The target is a bacterial Spx/MgsR family RNA polymerase-binding regulatory protein: MALTVYGIPTCGTCKKACQWLDSHGIAYSFVNTKLNPPNRETIADWVNTLGAKPMRNTSGQSYRALGDEKKTWTDDQWIDAFAADAMLLKRPLWVKDSQAVLVGFRASDDELKVALG

The starting nanobody, numbered sequentially along its chain, is: QVQLVETGGGLVQTGGSLRLSCKASGRTSSVHWTGWFRQAPGKERDFVAKINLRDGSTTYADSVKGRFTISRDNASNMVYLLMNNLKPEDTAVYYCAADLSVYQGSSRAEEYWYWGQGTQVTVSS

Folding the sequences together gives this model.
Amino acid sequence: MALTVYGIPTCGTCKKACQWLDSHGIAYSFVNTKLNPPNRETIADWVNTLGAKPMRNTSGQSYRALGDEKKTWTDDQWIDAFAADAMLLKRPLWVKDSQAVLVGFRASDDELKVALG
Amino acid sequence: QVQLVETGGGLVQTGGSLRLSCKASGRTSSVHWTGWFRQAPGKERDFVAKINLRDGSTTYADSVKGRFTISRDNASNMVYLLMNNLKPEDTAVYYCAADLSVYQGSSRAEEYWYWGQGTQVTVSS
Repeated sequence: MALTVYGIPTCGTCKKACQWLDSHGIAYSFVNTKLNPPNRETIADWVNTLGAKPMRNTSGQSYRALGDEKKTWTDDQWIDAFAADAMLLKRPLWVKDSQAVLVGFRASDDELKVALG
Repeated sequence: QVQLVETGGGLVQTGGSLRLSCKASGRTSSVHWTGWFRQAPGKERDFVAKINLRDGSTTYADSVKGRFTISRDNASNMVYLLMNNLKPEDTAVYYCAADLSVYQGSSRAEEYWYWGQGTQVTVSS
């Protein structure tokens, strides 16, 4: 199993996710998306698997700065936005064996256990 | 669950040298970068140097290039900072820190995951 967690080290949810993985002895790689933004092809693959809506970081300043135009954006426009500003990506984003499986983290999340299983 | 401990700090005259050591223990296989930072009184933690533990590549702050050398000994889980030609403005508490990110590592203190307690370096004129 090759597990990669995409996020930002200053994000509390990302810290909790990695602590959870450590406590369960699960091997993973962490990618700091601010320093290592995913390219457009990678983001497109994620959007095709998960949809753009669950991938949006709607609580951040980057999202609020987009203005009302974002209300009519297609998935392709969201892919362009994510590629231009990784801060718009909701985190952590979980990739297992090169396939996006989940976005976000909740400590009691049965969905996470199944996705990693 | 990585513990870091710095040693080697002390008092030194201008122009002198010190070697700082950083010992890592615990789940060290998750650490991809070790960085050195320093904090003078009343200032923020400033980046000094970082090393990639897999390939040995290094990055230095402009203020220390040519004077400081970061190196590693993976067998002993040690990272070193050799500080030559020390100046009074190098006076600070020096911290080692661990970054878990693959690919590019950070030069920003807030993006490091684990920290040592720090070791004082004082350079007298």

Every structure and outcome here is a computed prediction, not a measurement.

Q: With G105S/Y114D, does the binder become less sticky toward the target?

A: Yes, it is predicted to be far less sticky. G105 only grazes target L35, and Y114 target D22, yet the candidate has no reliable binding pose. Either edit could be responsible.

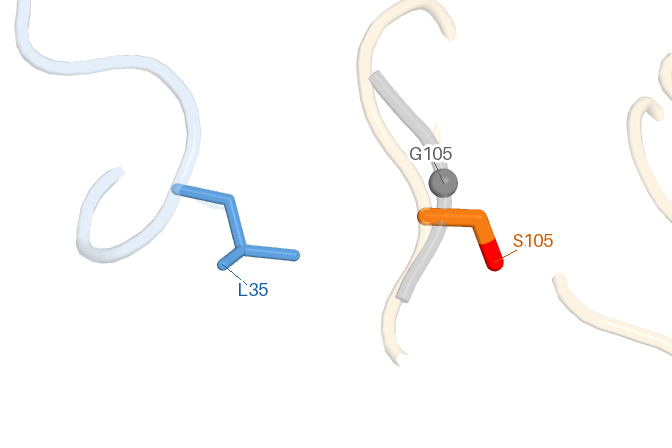
G105S is shown near target L35, with the old side chain gray, the new one orange and target residues blue. The close-ups each come from a single predicted structure, whose polar contacts are dashed; a bond that most other predictions lack is treated as absent in the text.

Q: How does L100Y compare with the running best?

A: It is expected to underperform the starting design badly. L100, in CDR3, brushes target Y28 and F30. With tyrosine no convincing pose emerges, which those light contacts do not explain.

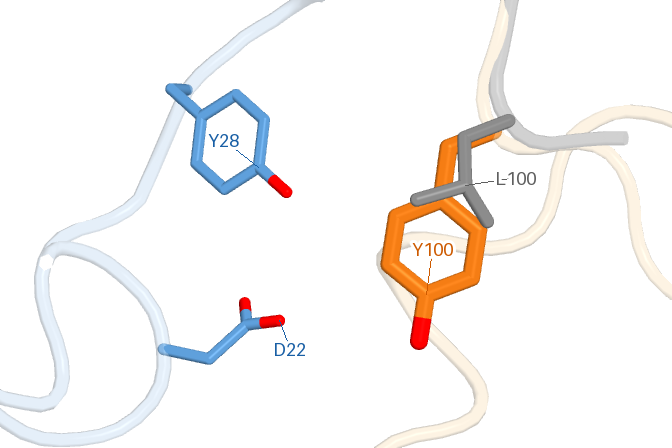
L100Y is shown with target D22 and Y28.

Q: Does L100Y/G105R/R108K/E110Q strengthen or weaken the complex?

A: It greatly weakens the modelled complex. Beforehand, E110 rests against target T10 and R108 lies near target K34; afterward the binder cannot be placed reliably. L100Y already fails alone here, so we learn little about its companions.

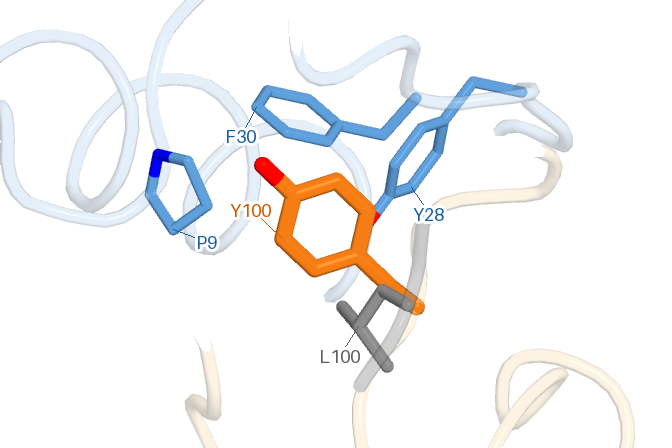
L100Y is overlaid on the earlier pose, beside target P9, Y28 and F30.

Q: With V31I, does the binder become less sticky?

A: No, predicted stickiness is about equal. Neither residue at this CDR1 position makes lasting contact with the target, and the starting design remains the running best.

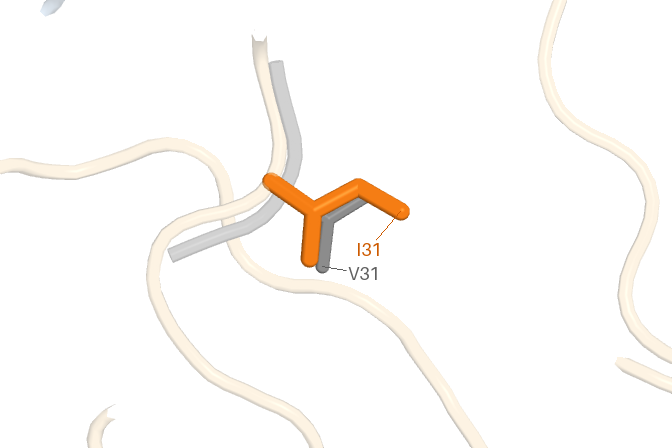
V31I is shown with no target residue close enough to draw.

Q: How does L100D/Y103L compare with the running best?

A: It is predicted to fall far short, with no dependable pose. Leucine removes the ring that lies against target V31 and N36, while aspartate puts a charge near target Y28 and F30, both aromatic. Either might be costly.

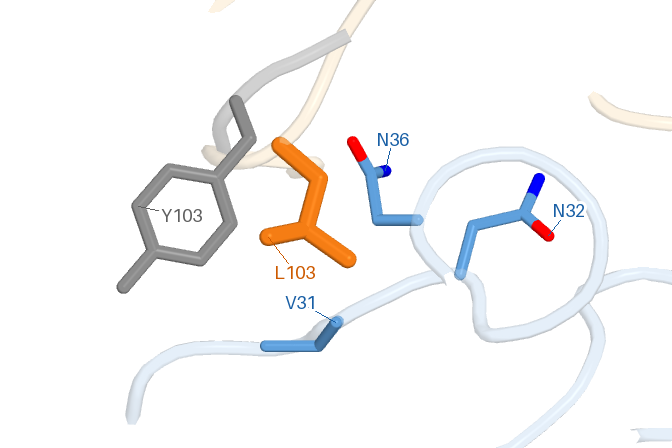
Y103L is overlaid on the earlier pose, beside target V31, N32 and N36.

Q: Does Q104K/E110N strengthen or weaken the complex?

A: It strengthens the predicted complex and becomes the running best. In CDR3, K104 keeps glutamine's packing and backbone hydrogen bond with target N36 and also lies against target L35. N110 meets target T10 as glutamate does. Lysine's long hydrocarbon stem may suit the leucine, though the edits are not tested separately.

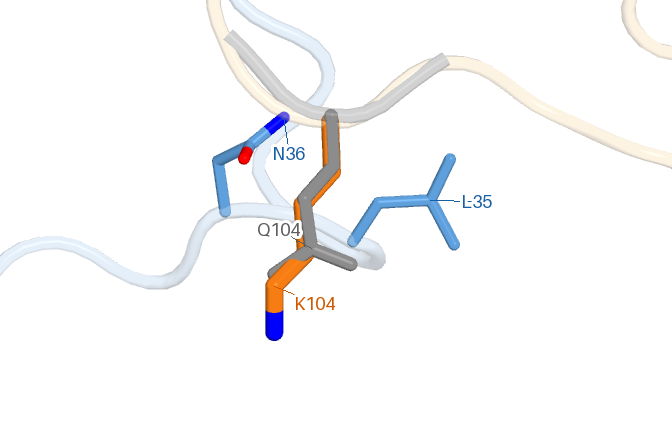
Q104K is shown with target L35 and N36.

Q: With S29E/T34I/S107T/N110E, does the binder become less sticky?

A: No, it is predicted to be stickier, and all these edits carry forward. Binder positions 29, 34 and 107 have no persistent target contact before or after, and the restored E110 still meets target T10. The contacts leave this gain unexplained.

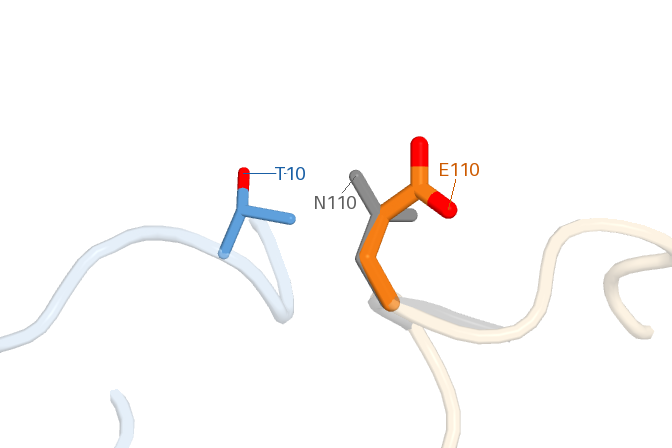
N110E is shown with target T10.

Q: How does L100Y compare with the present running best?

A: It is expected to outperform it, and takes its place. Y100 lightly touches target D22 as well as Y28 and F30. Binder S30 gains a hydrogen bond to target D22 and packing against target Y28, and binder W113 reaches target C14. Meanwhile, target D22 loses its contact with binder Q1 and its salt bridge with binder R27. The benefit may be indirect, and since this edit fails in the starting design, it apparently depends on the intervening edits.

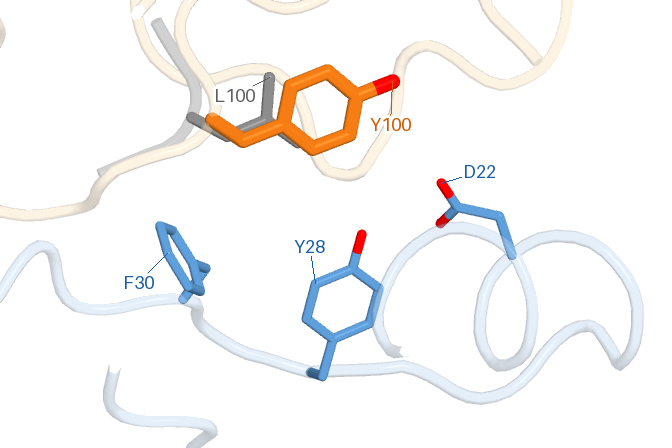
L100Y is shown with target D22, Y28 and F30.

Q: Does K104T strengthen or weaken the complex?

A: It weakens the modelled complex. Threonine hydrogen-bonds to target N36 but gives up lysine's packing against target L35 and N36. Binder S101 and V102 also lose hydrogen bonds to target N32 and N36, respectively, suggesting that the short, branched side chain unsettles its neighbours.

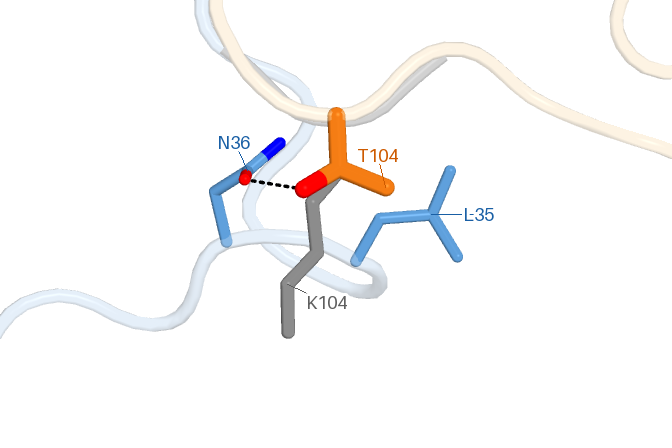
K104T is shown with target L35 and N36.

Q: With K104R/S106D, does the binder become less sticky?

A: Yes, predicted stickiness drops sharply, and no reliable pose remains. Both original residues touch target L35, S106 only faintly. Arginine keeps the positive charge with a broader tip, while aspartate adds a negative one. This pair cannot tell us whether arginine alone is tolerated.

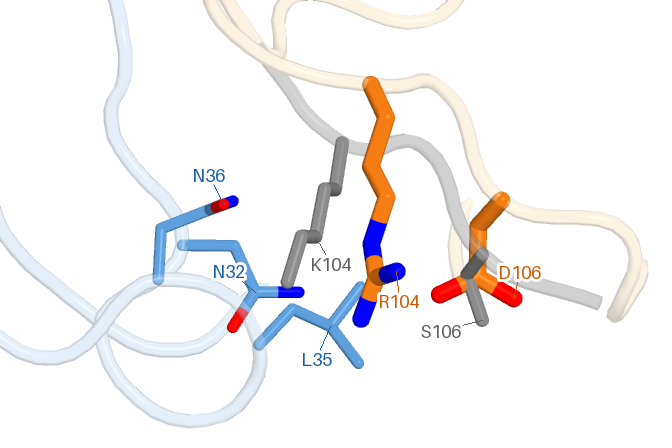
K104R/S106D is shown with target N32, L35 and N36.

Q: How does Y100L/S101G/T107S/R108I compare with the running best?

A: It is predicted to do far worse. S101 packs against target N32 and hydrogen-bonds to its backbone, whereas glycine merely skims target F30. Position 100 keeps its light contacts and 107 still has none. I108 removes a positive charge near target K34, which gains a salt bridge with binder E111, but binder R27, E110 and Y114 all lose interactions. Losing serine's hydroxyl is one plausible cause among several.

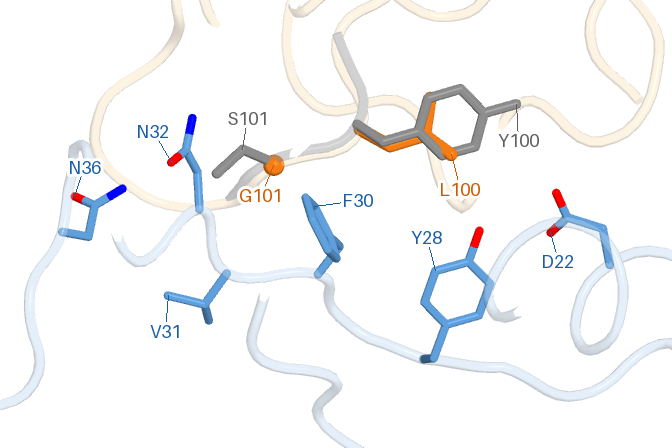
S101G and Y100L are shown with target D22, Y28, F30, V31, N32 and N36.

Q: Does V31I/R108I strengthen or weaken the complex?

A: It is predicted to do neither, so the running best stands. Binder position 31 stays off the target. I108 removes the like charge beside target K34, but binder E110 slips off target T10, perhaps cancelling any benefit.

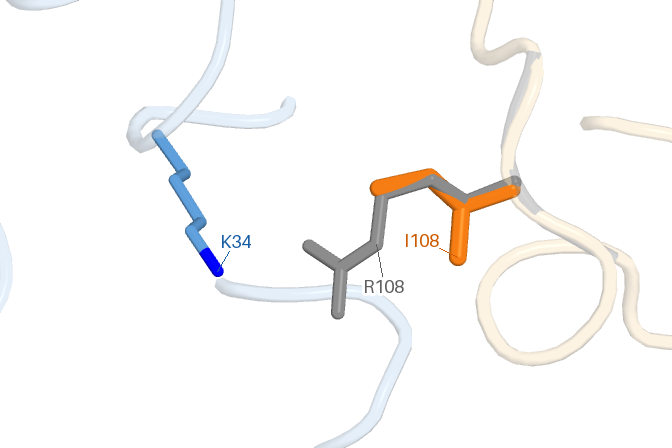
R108I is shown with target K34.

Q: With E111I, does the binder become less sticky?

A: Yes, it is computed to be much less sticky, with no trustworthy pose. E111, in CDR3, sits against target P9 and hydrogen-bonds to target N32. Isoleucine's side chain cannot form that bond, so this spot probably needs a polar partner.

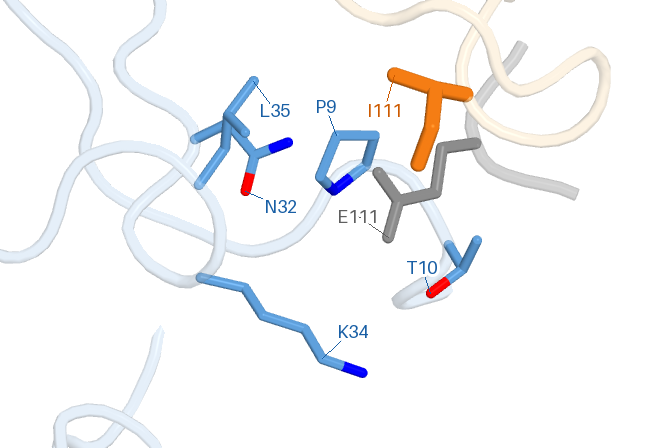
E111I is shown with target P9, T10, N32, K34 and L35.

Q: How does S106D compare with the running best?

A: It is expected to underperform by a wide margin, and has no clear pose. S106 only grazes target L35, but a carboxylate may be poorly accommodated beside that hydrophobic side chain. This edit could suffice to explain the K104R/S106D result.

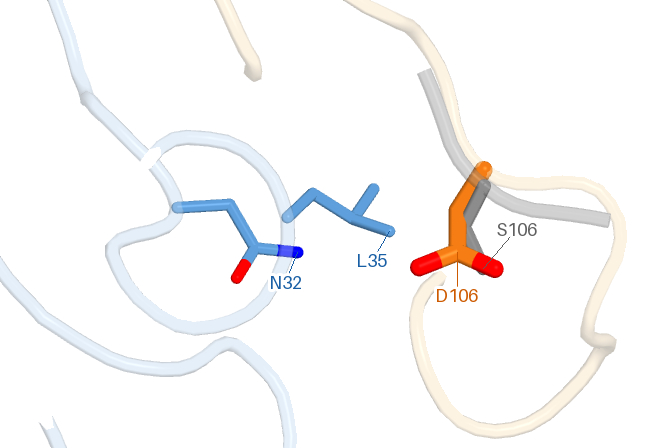
S106D is shown with target N32 and L35.

Q: Does S30N/Y100L strengthen or weaken the complex?

A: It weakens the predicted complex. N30, in CDR1, still lies against target Y28 but lacks serine's hydrogen bond to target D22, which L100 no longer reaches. Binder R27 regains its salt bridge there, while binder V102 leaves target S29 and binder Y114 loses its hydrogen bond to target Q19. Each edit's share is unknown.

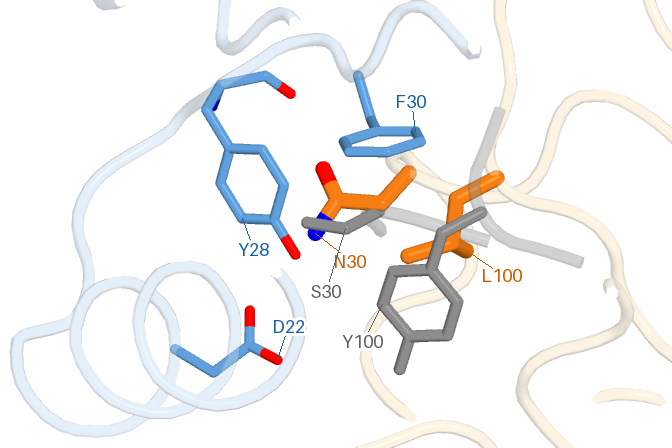
S30N/Y100L is shown with target D22, Y28 and F30.

Q: With S30I/R108T, does the binder become less sticky?

A: No, it is modelled as about equally sticky, and is not kept. I30 retains contact with target Y28 without bonding to target D22, and T108 removes the charge near target K34. Target D22 instead pairs with binder R27 and the backbone of binder Q1, possibly offsetting that lost bond and some lost packing by binder V102 and E110.

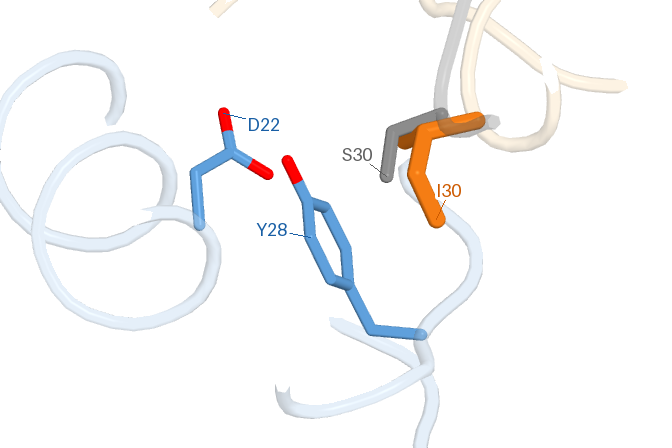
S30I is shown with target D22 and Y28.

Q: How does S30Y/S101T/K104L/G105R compare with the running best?

A: It is predicted to fare far worse, without a credible pose. Small residues facing target Y28, N32 and L35 all grow, and leucine replaces the lysine lying along target L35 and N36. Crowding is plausible, but no single edit can be blamed.

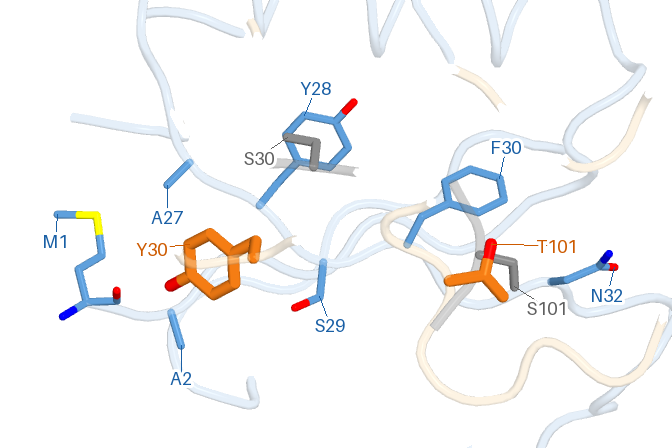
S101T and S30Y are shown with target M1, A2, A27, Y28, S29, F30 and N32.

Q: Does R27T/S30N/S101I/V102S strengthen or weaken the complex?

A: It greatly weakens the computed complex, leaving the pose uncertain. Threonine shortens the side chain that reaches the backbone of target D22 and S23. The serines bonding to target D22 and N32 are replaced, as is the valine against target S29 and V31. Any of these losses could matter.

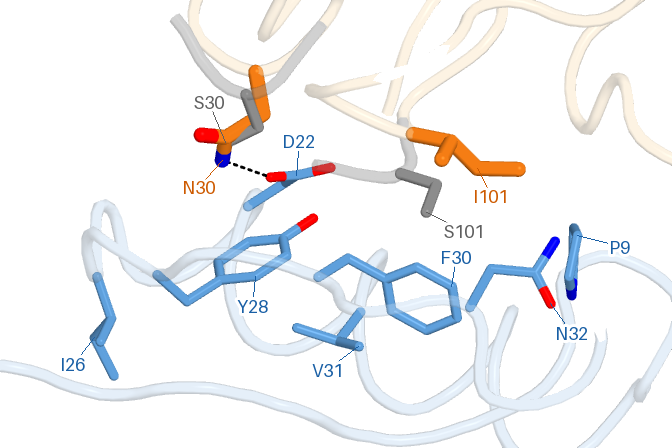
S101I and S30N are shown with target P9, D22, I26, Y28, F30, V31 and N32.

The best design overall carries S29E/T34I/L100Y/Q104K/S107T. It has a confidently modelled interface and is predicted to be far better than the start: QVQLVETGGGLVQTGGSLRLSCKASGRTESVHWIGWFRQAPGKERDFVAKINLRDGSTTYADSVKGRFTISRDNASNMVYLLMNNLKPEDTAVYYCAADYSVYKGSTRAEEYWYWGQGTQVTVSS

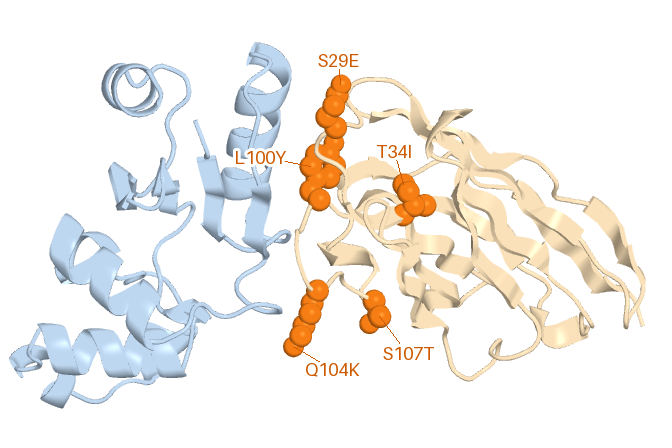
The whole complex shows the target in pale blue and the binder in pale orange, with side chains that differ from the start as orange spheres.

The predictions favor a binder whose CDR3 follows target residues 29 to 36. That means a small hydrogen-bonding S101, a hydrophobic V102 whose backbone pairs with target F30, an aromatic Y103, and a long K104 against target L35 and N36. Binder E111 supplies a polar partner for target N32, and the large ring of binder W113, never edited here, covers target P9, C14, K15, C18 and F30. In CDR1, R27 and S30 engage the region around target D22, with some room for alternatives. Tyrosine at binder position 100 is favored only with the earlier retained edits in place.

The predictions disfavor threonine at binder position 104, aspartate at 106 and isoleucine at 111. Replacing S101 or enlarging G105 also looks risky, though only combined edits suggest this, and removing the charge of R108 brings no evident gain.